# Mutational analysis of a minibinder designed against an HU family protein

A phenylalanine on a helix of the target, an HU family DNA-binding protein from Acidithiobacillaceae, lies at the heart of the site examined here. Nonpolar side chains surround it, with polar and acidic residues farther out. The binder is a helical miniprotein of 64 residues.

Target sequence: MNKAQFIELVSQTSGLSKQQTSHAYEGFKAAIGAAMVGGERLSLSGIGVFSVSERPARKGRNPATGQEIEIPAKKSIKFKAAKELQEVANHDFR

Starting binder sequence: MSERERQMWPGVLIFTFAAKVAIARMKGGKVEEKIKRFRELVRKFQETGSEEILEEMEKIIESL

The predicted pose of the binder on its target:
Amino acid sequence: MNKAQFIELVSQTSGLSKQQTSHAYEGFKAAIGAAMVGGERLSLSGIGVFSVSERPARKGRNPATGQEIEIPAKKSIKFKAAKELQEVANHDFR
Amino acid sequence: MSERERQMWPGVLIFTFAAKVAIARMKGGKVEEKIKRFRELVRKFQETGSEEILEEMEKIIESL
């Protein structure tokens, strides 16, 4: 499924025009991006939760040489699908 | 609400609404009146920019 097919699906599902849906899609992406840059948790009903986790800088060991090295801090974006969406995927409607 | 949030948030609600409608249909629920009402609210928001319309859109999403 590509972007155009996805926009068509959302347009049909929501009853909104493709033009309205396409415009809304850009705002949807921008909102997720802004939340992640800000380190915020974004909970979207029927979709899931976006969040940011951070691993602090730490010491490690170069496996090739055995020398101690600095492992830099890293941020990762995490996503957890909504339970109700997972239930639909498994055909569990109860 | 900032102007950027006002521009971005309707997209969040529209895509959240679409997800909730899809789930409701898979469960055999009736969604047509909610789609009609939500579409009207999107139109009204485009005309007015009122935060109260966004709240109404959220309530419809929560009702699904």

All structures and binding effects described here are computed predictions, not measurements. Each step mutates the parent sequence, meaning the best binder up to that point, and is compared with it.

## 1. I23F/I61V

Binder Ile23, in helix 1, rests against target Gly46, Glu84, Leu85 and Val88, while binder Ile61, in helix 3, grazes target Ser45. In the I23F/I61V variant, predicted binding is far weaker, and the starting sequence is retained. No reliable complex emerges. An aromatic ring may overfill the Ile23 site, although the mutations are not separated.

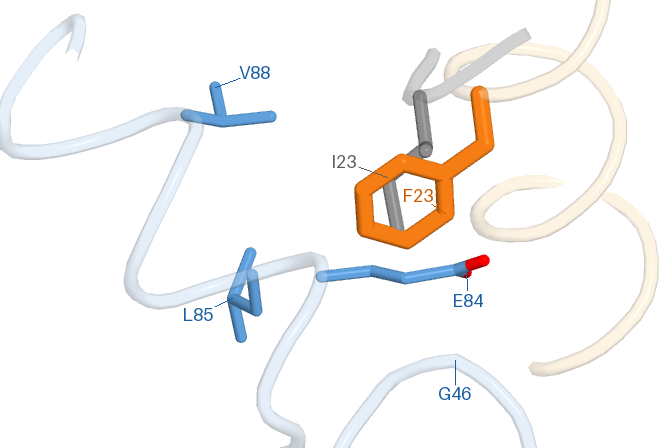
I23F with target Gly46, Glu84, Leu85 and Val88; close-ups show the old side chain in gray, the new in orange and target residues in blue. Each close-up shows one of several predicted models, with close polar atoms joined by dashes; a bond that most other predictions lack is treated as absent in the text.

## 2. F15M/I61M

Binder Phe15, in helix 1, contacts target Phe6, Val10, Thr21, Ala24, Tyr25 and Phe28; binder Ile61 skims target Ser45. Variant F15M/I61M is modelled as an improved binder and becomes the parent sequence. Met15 keeps target Phe6, Val10, Tyr25 and Phe28, and Met61 settles against Ser45. Binder Gln7 and Thr16 also gain target Gly27 and Leu44, respectively. Flexible methionine may suit the aromatic cluster, but either mutation could be responsible.

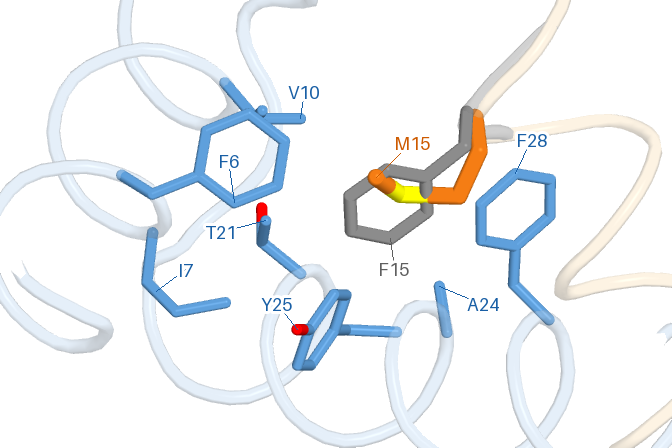
F15M with target Phe6, Val10, Tyr25, Phe28 and their neighbors.

## 3. Q46E

Binder Gln46, in helix 2, makes only marginal contact with target Gln20. Following Q46E, the binder is predicted to bind more strongly, and the mutation is carried forward. Glu46 hydrogen-bonds to target Gln20, although binder Met26 loses target Phe93. The carboxylate is probably a better acceptor for the glutamine amide.

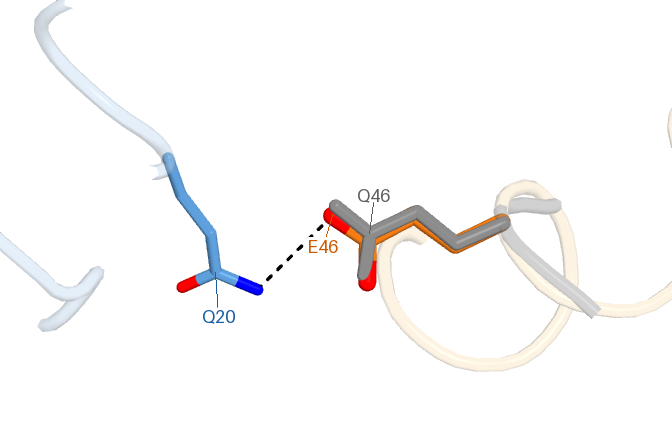
Q46E with target Gln20.

## 4. V12T

Binder Val12, in helix 1, lightly touches target Phe28, Ala31 and Leu44. In the V12T variant, the computed association is weaker, so the parent sequence stands. Thr12 meets target Phe28 and binder Trp9 hydrogen-bonds to target His23, but binder Met8 loses target Ala30 and Ala31, and binder Thr16 loses Ser45. A hydroxyl may be unwelcome in these nonpolar surroundings.

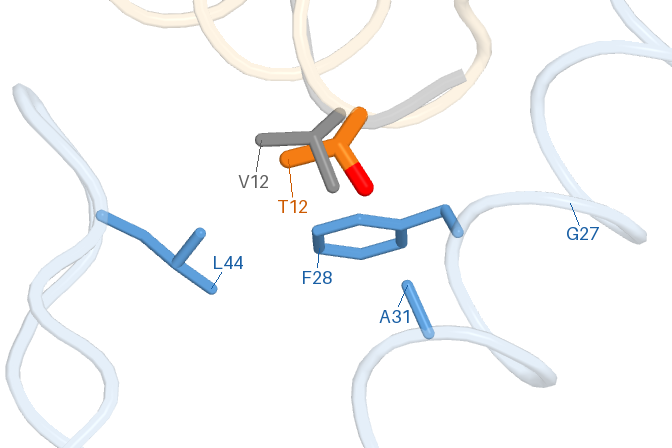
V12T with target Gly27, Phe28, Ala31 and Leu44.

## 5. K27R

Binder Lys27, in helix 1, lies against target Phe93. Variant K27R is predicted to be roughly equivalent to the parent sequence and is not adopted. Arg27 trades that contact for salt bridges with target Glu84 and Glu87. Ion pairs at an exposed edge may gain little over interactions with water.

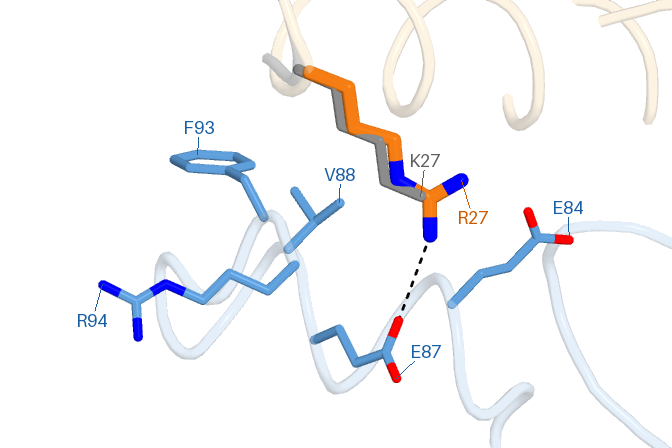
K27R with target Glu84, Glu87, Val88, Phe93 and Arg94.

## 6. K27R/R39K

Binder Lys27 touches target Phe93, while binder Arg39, in helix 2, contacts target Gly15 and Leu16 and hydrogen-bonds to the Gly15 backbone. Following K27R/R39K, expected affinity is about the same, and the parent sequence is unchanged. Arg27 now combines Phe93 contact with salt bridges to target Glu84 and Glu87. Lys39 keeps the packing without the hydrogen bond, suggesting that either long basic residue serves.

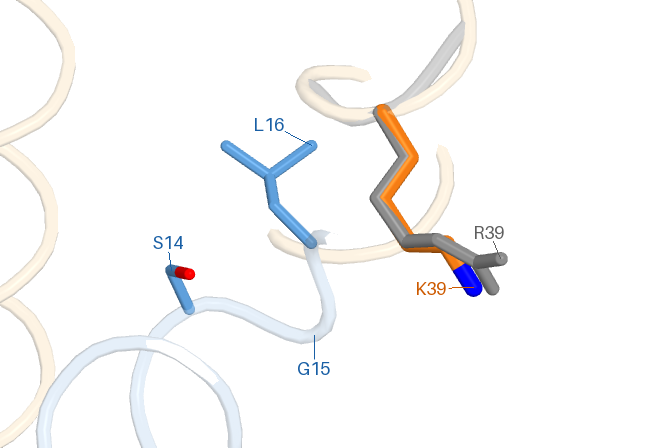
R39K with target Ser14, Gly15 and Leu16.

## 7. I23V/R39K

Binder Ile23 spans target Gly46, Glu84, Leu85 and Val88, and binder Arg39 engages the loop at target Gly15 and Leu16. In the I23V/R39K variant, modelled binding is weaker, and the pair is discarded. Lys39 preserves the loop contacts, including the hydrogen bond, whereas Val23 reaches only target Val88. Underfilling of that site is the likelier cause.

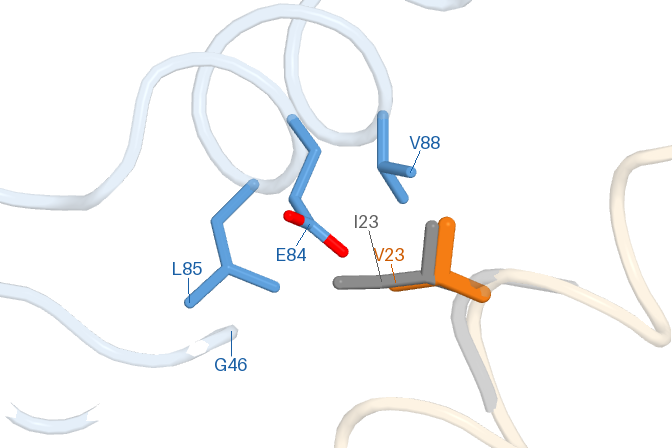
I23V with target Gly46, Glu84, Leu85 and Val88.

## 8. V12I/K27R

Binder Val12 sits loosely by target Phe28, Ala31 and Leu44, and binder Lys27 adjoins target Phe93. Variant V12I/K27R is predicted to be a compromised binder and is set aside. Ile12 contacts target Ala31, Arg27 pairs with Glu87, and binder Met26 regains Phe93. Because K27R alone is neutral, V12I is the probable cause. Together with V12T, this suggests that both valine's size and its nonpolar character matter.

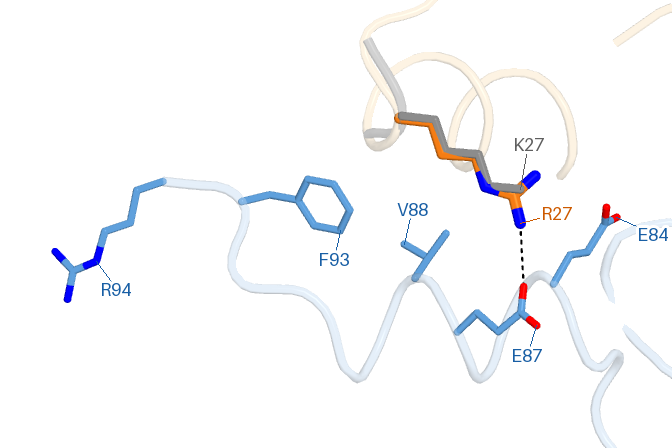
K27R with target Glu84, Glu87, Val88, Phe93 and Arg94.

## 9. T16L/V42F

Binder Thr16, in helix 1, abuts target Leu44 and Ser45; binder Val42, in helix 2, abuts target Leu16. Following T16L/V42F, predicted binding is much weaker, and neither mutation is kept. The binder cannot be placed with confidence. Both replacements are larger, so crowding at either position is plausible.

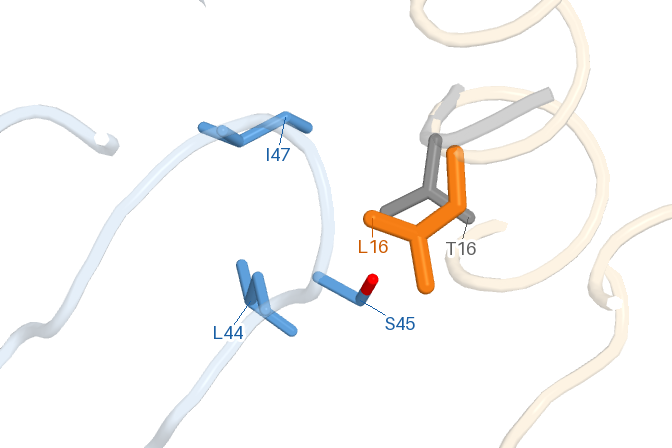
T16L with target Leu44, Ser45 and Ile47.

## 10. G11I/V42M

Binder Gly11, in helix 1, just brushes target Ala24, Gly27 and Phe28, while binder Val42 meets target Leu16. In the G11I/V42M variant, the computed association is far weaker, and the parent sequence remains. The model finds no dependable binding arrangement. Glycine probably lets the helices approach closely, which isoleucine would obstruct, but Met42 may also contribute.

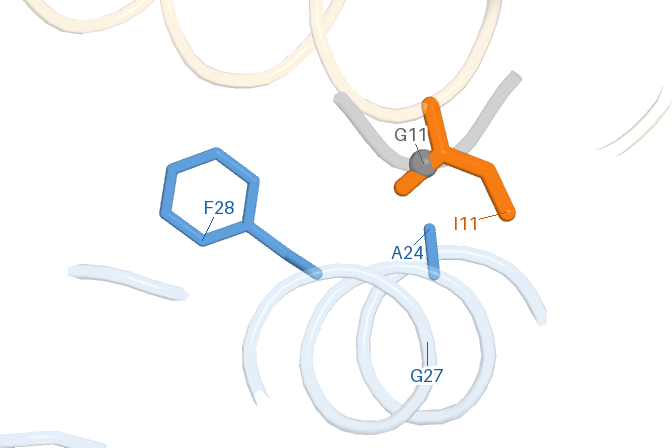
G11I with target Ala24, Gly27 and Phe28.

## 11. K20D/K27R

Binder Lys20, in helix 1, touches target Gly46 and forms a salt bridge with Glu84; binder Lys27 contacts target Phe93. Variant K20D/K27R is modelled as a severely compromised binder and is rejected. Asp20 only grazes target Ser45, and Arg27 has no stable partner. Binder Thr16 loses target Ser45, and binder Ile23 loses Glu84 and Leu85. Since K27R alone is tolerated, placing a negative charge near target Glu84 is the likely cause.

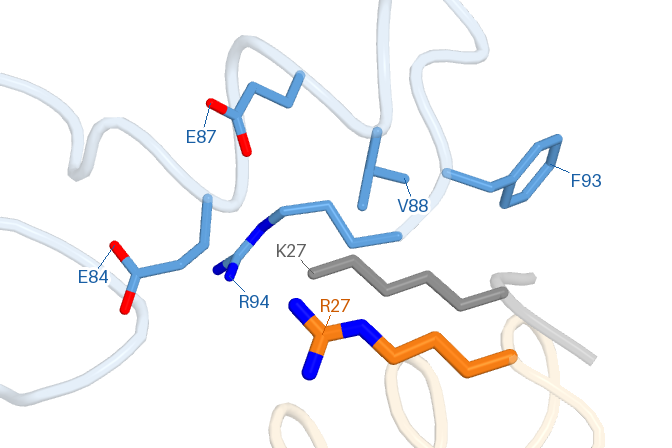
K27R with target Glu84, Glu87, Val88, Phe93 and Arg94.

## 12. A19L/M61F

Binder Ala19, in helix 1, nestles against target Gly46 and Ile47, and binder Met61 against target Ser45. Following A19L/M61F, expected affinity falls sharply, and the parent sequence is retained. No credible complex is obtained. Leucine may not fit where a methyl group already reaches the target, although the ring at position 61 could also interfere.

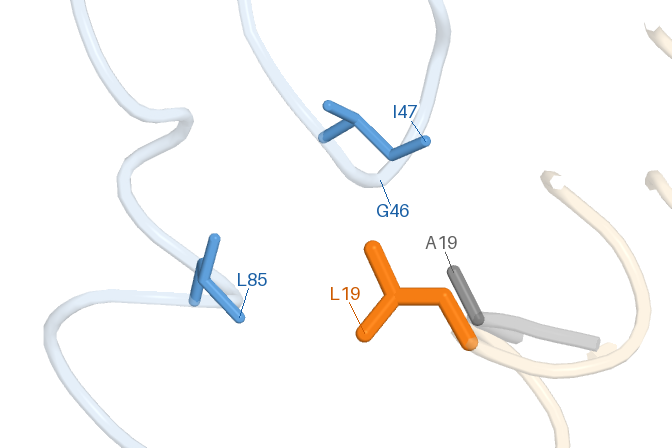
A19L with target Gly46, Ile47 and Leu85.

## 13. G11Y/K20T

Binder Gly11 lies close to target Ala24, Gly27 and Phe28, and binder Lys20 contacts target Gly46 and pairs with Glu84. In the G11Y/K20T variant, predicted binding is far weaker, so the pair is dropped. The binder's placement is too uncertain to assign contacts. Added bulk between the helices, loss of the salt bridge, or both could explain the result.

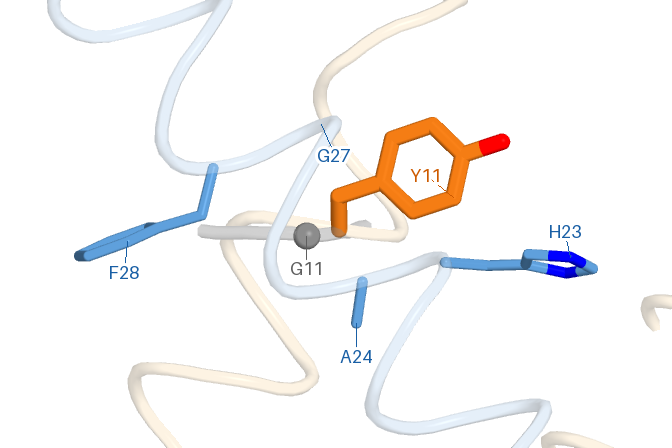
G11Y with target His23, Ala24, Gly27 and Phe28.

## 14. P10L/R39K

Binder Pro10, in helix 1, has no consistent target contact, while binder Arg39 touches target Leu16 and hydrogen-bonds to the Gly15 backbone. Variant P10L/R39K is predicted to be an improved binder and becomes the parent sequence.

Leu10 skims target His23 and Ala24, Lys39 preserves the loop contacts, and binder Val12 gains target Leu44. Meanwhile binder Met15, Glu46 and Met61 lose target Phe6, Gln20 and Ser45, respectively, so the contacts do not readily explain the gain. Replacing proline may regularize the helix, though P10L is not tested alone.

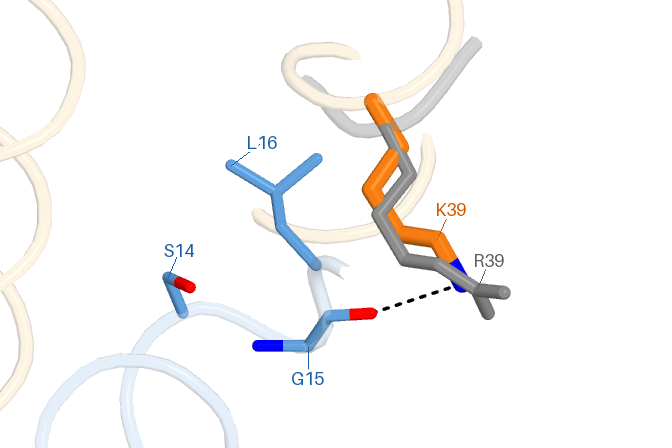
R39K with target Ser14, Gly15 and Leu16.

## 15. Q7K

Binder Gln7, in helix 1, contacts target His23 and Gly27 and hydrogen-bonds to the His23 side chain and backbone. Following Q7K, the binder is expected to bind about as strongly as before, and Gln7 is kept. Lys7 only brushes target Gly27, but the contacts that binder Met15, Glu46 and Met61 lost in step 14 return, perhaps compensating for the missing hydrogen bonds.

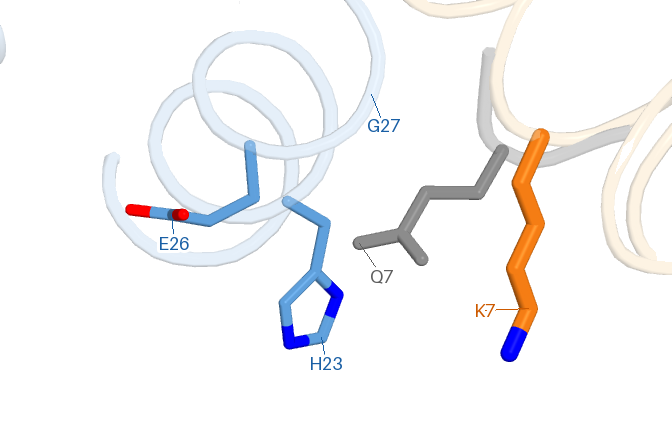
Q7K with target His23, Glu26 and Gly27.

## 16. K20L/I23V

Binder Lys20 touches target Ser45 and pairs with Glu84, while binder Ile23 covers target Gly46, Glu84, Leu85 and Val88. In the K20L/I23V variant, modelled binding is much weaker, and neither mutation is adopted. Leu20 meets target Gly46 without a salt bridge, and Val23 retains only Val88. Binder Thr16 shifts from target Leu44 and Ser45 to Ile47, binder Val12 loses Leu44, and binder Ala18 gains Val10. Lost charge pairing and reduced packing may both disturb the helix's seating.

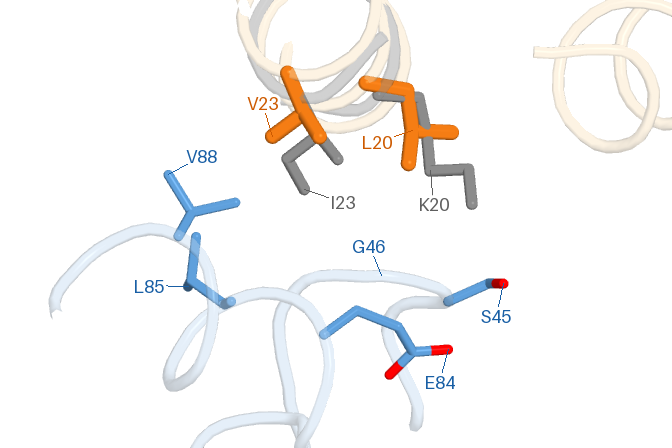
K20L/I23V with target Ser45, Gly46, Glu84, Leu85 and Val88.

## 17. V21A

Binder Val21, in helix 1, leans on target Thr13. Variant V21A is predicted to be a weaker binder, and Val21 is retained. Ala21 scarcely reaches Thr13, although binder Met61 regains target Ser45. Valine's extra methyl groups probably supply useful packing.

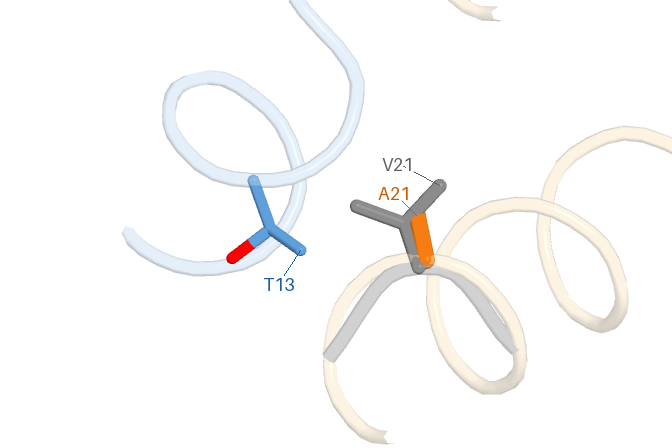
V21A with target Thr13.

## Final design and target preferences

The best design is the product of step 14 and carries P10L/F15M/R39K/Q46E/I61M. Its complex is modelled with confidence, and its predicted binding is far stronger than that of the starting design.

Final binder sequence: MSERERQMWLGVLIMTFAAKVAIARMKGGKVEEKIKRFKELVRKFEETGSEEILEEMEKIMESL

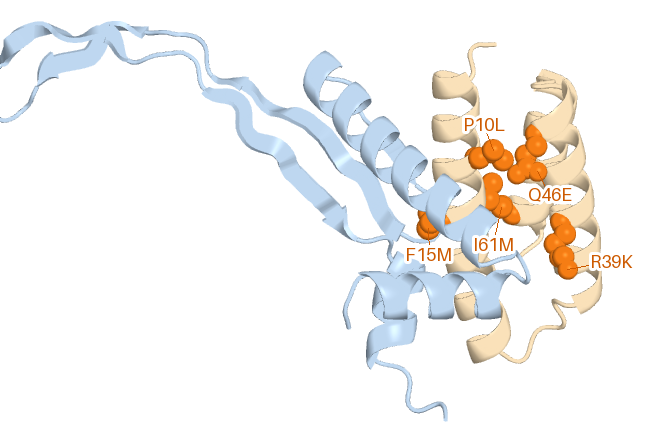
The final complex, with the target in pale blue, the binder in pale orange and side chains that differ from the start as orange spheres.

The predictions favor a binder that lays a closely fitted, largely nonpolar helix across the site. Binder Met15 faces target Val10, Tyr25 and Phe28, Val12 adjoins Leu44, Val21 covers Thr13, and Ile23 fills the site beside Leu85 and Val88. Leucine at binder position 10 and methionine at 15 and 61 appear in improved variants, though only as parts of paired mutations.

Among polar binder residues, the models favor lysine at position 20 opposite target Glu84, and glutamate at 46 near target Gln20, although its hydrogen bond is absent from the final model. Lysine or arginine suits binder positions 27 and 39, and position 7 tolerates glutamine or lysine.

The predictions argue against shrinking binder Val21 or Ile23, replacing Val12 with threonine or isoleucine, and removing the positive charge at position 20. They also discourage added bulk at binder Gly11, Thr16, Ala19, Ile23 and Val42, with the caveat that each such enlargement is tested only alongside another mutation.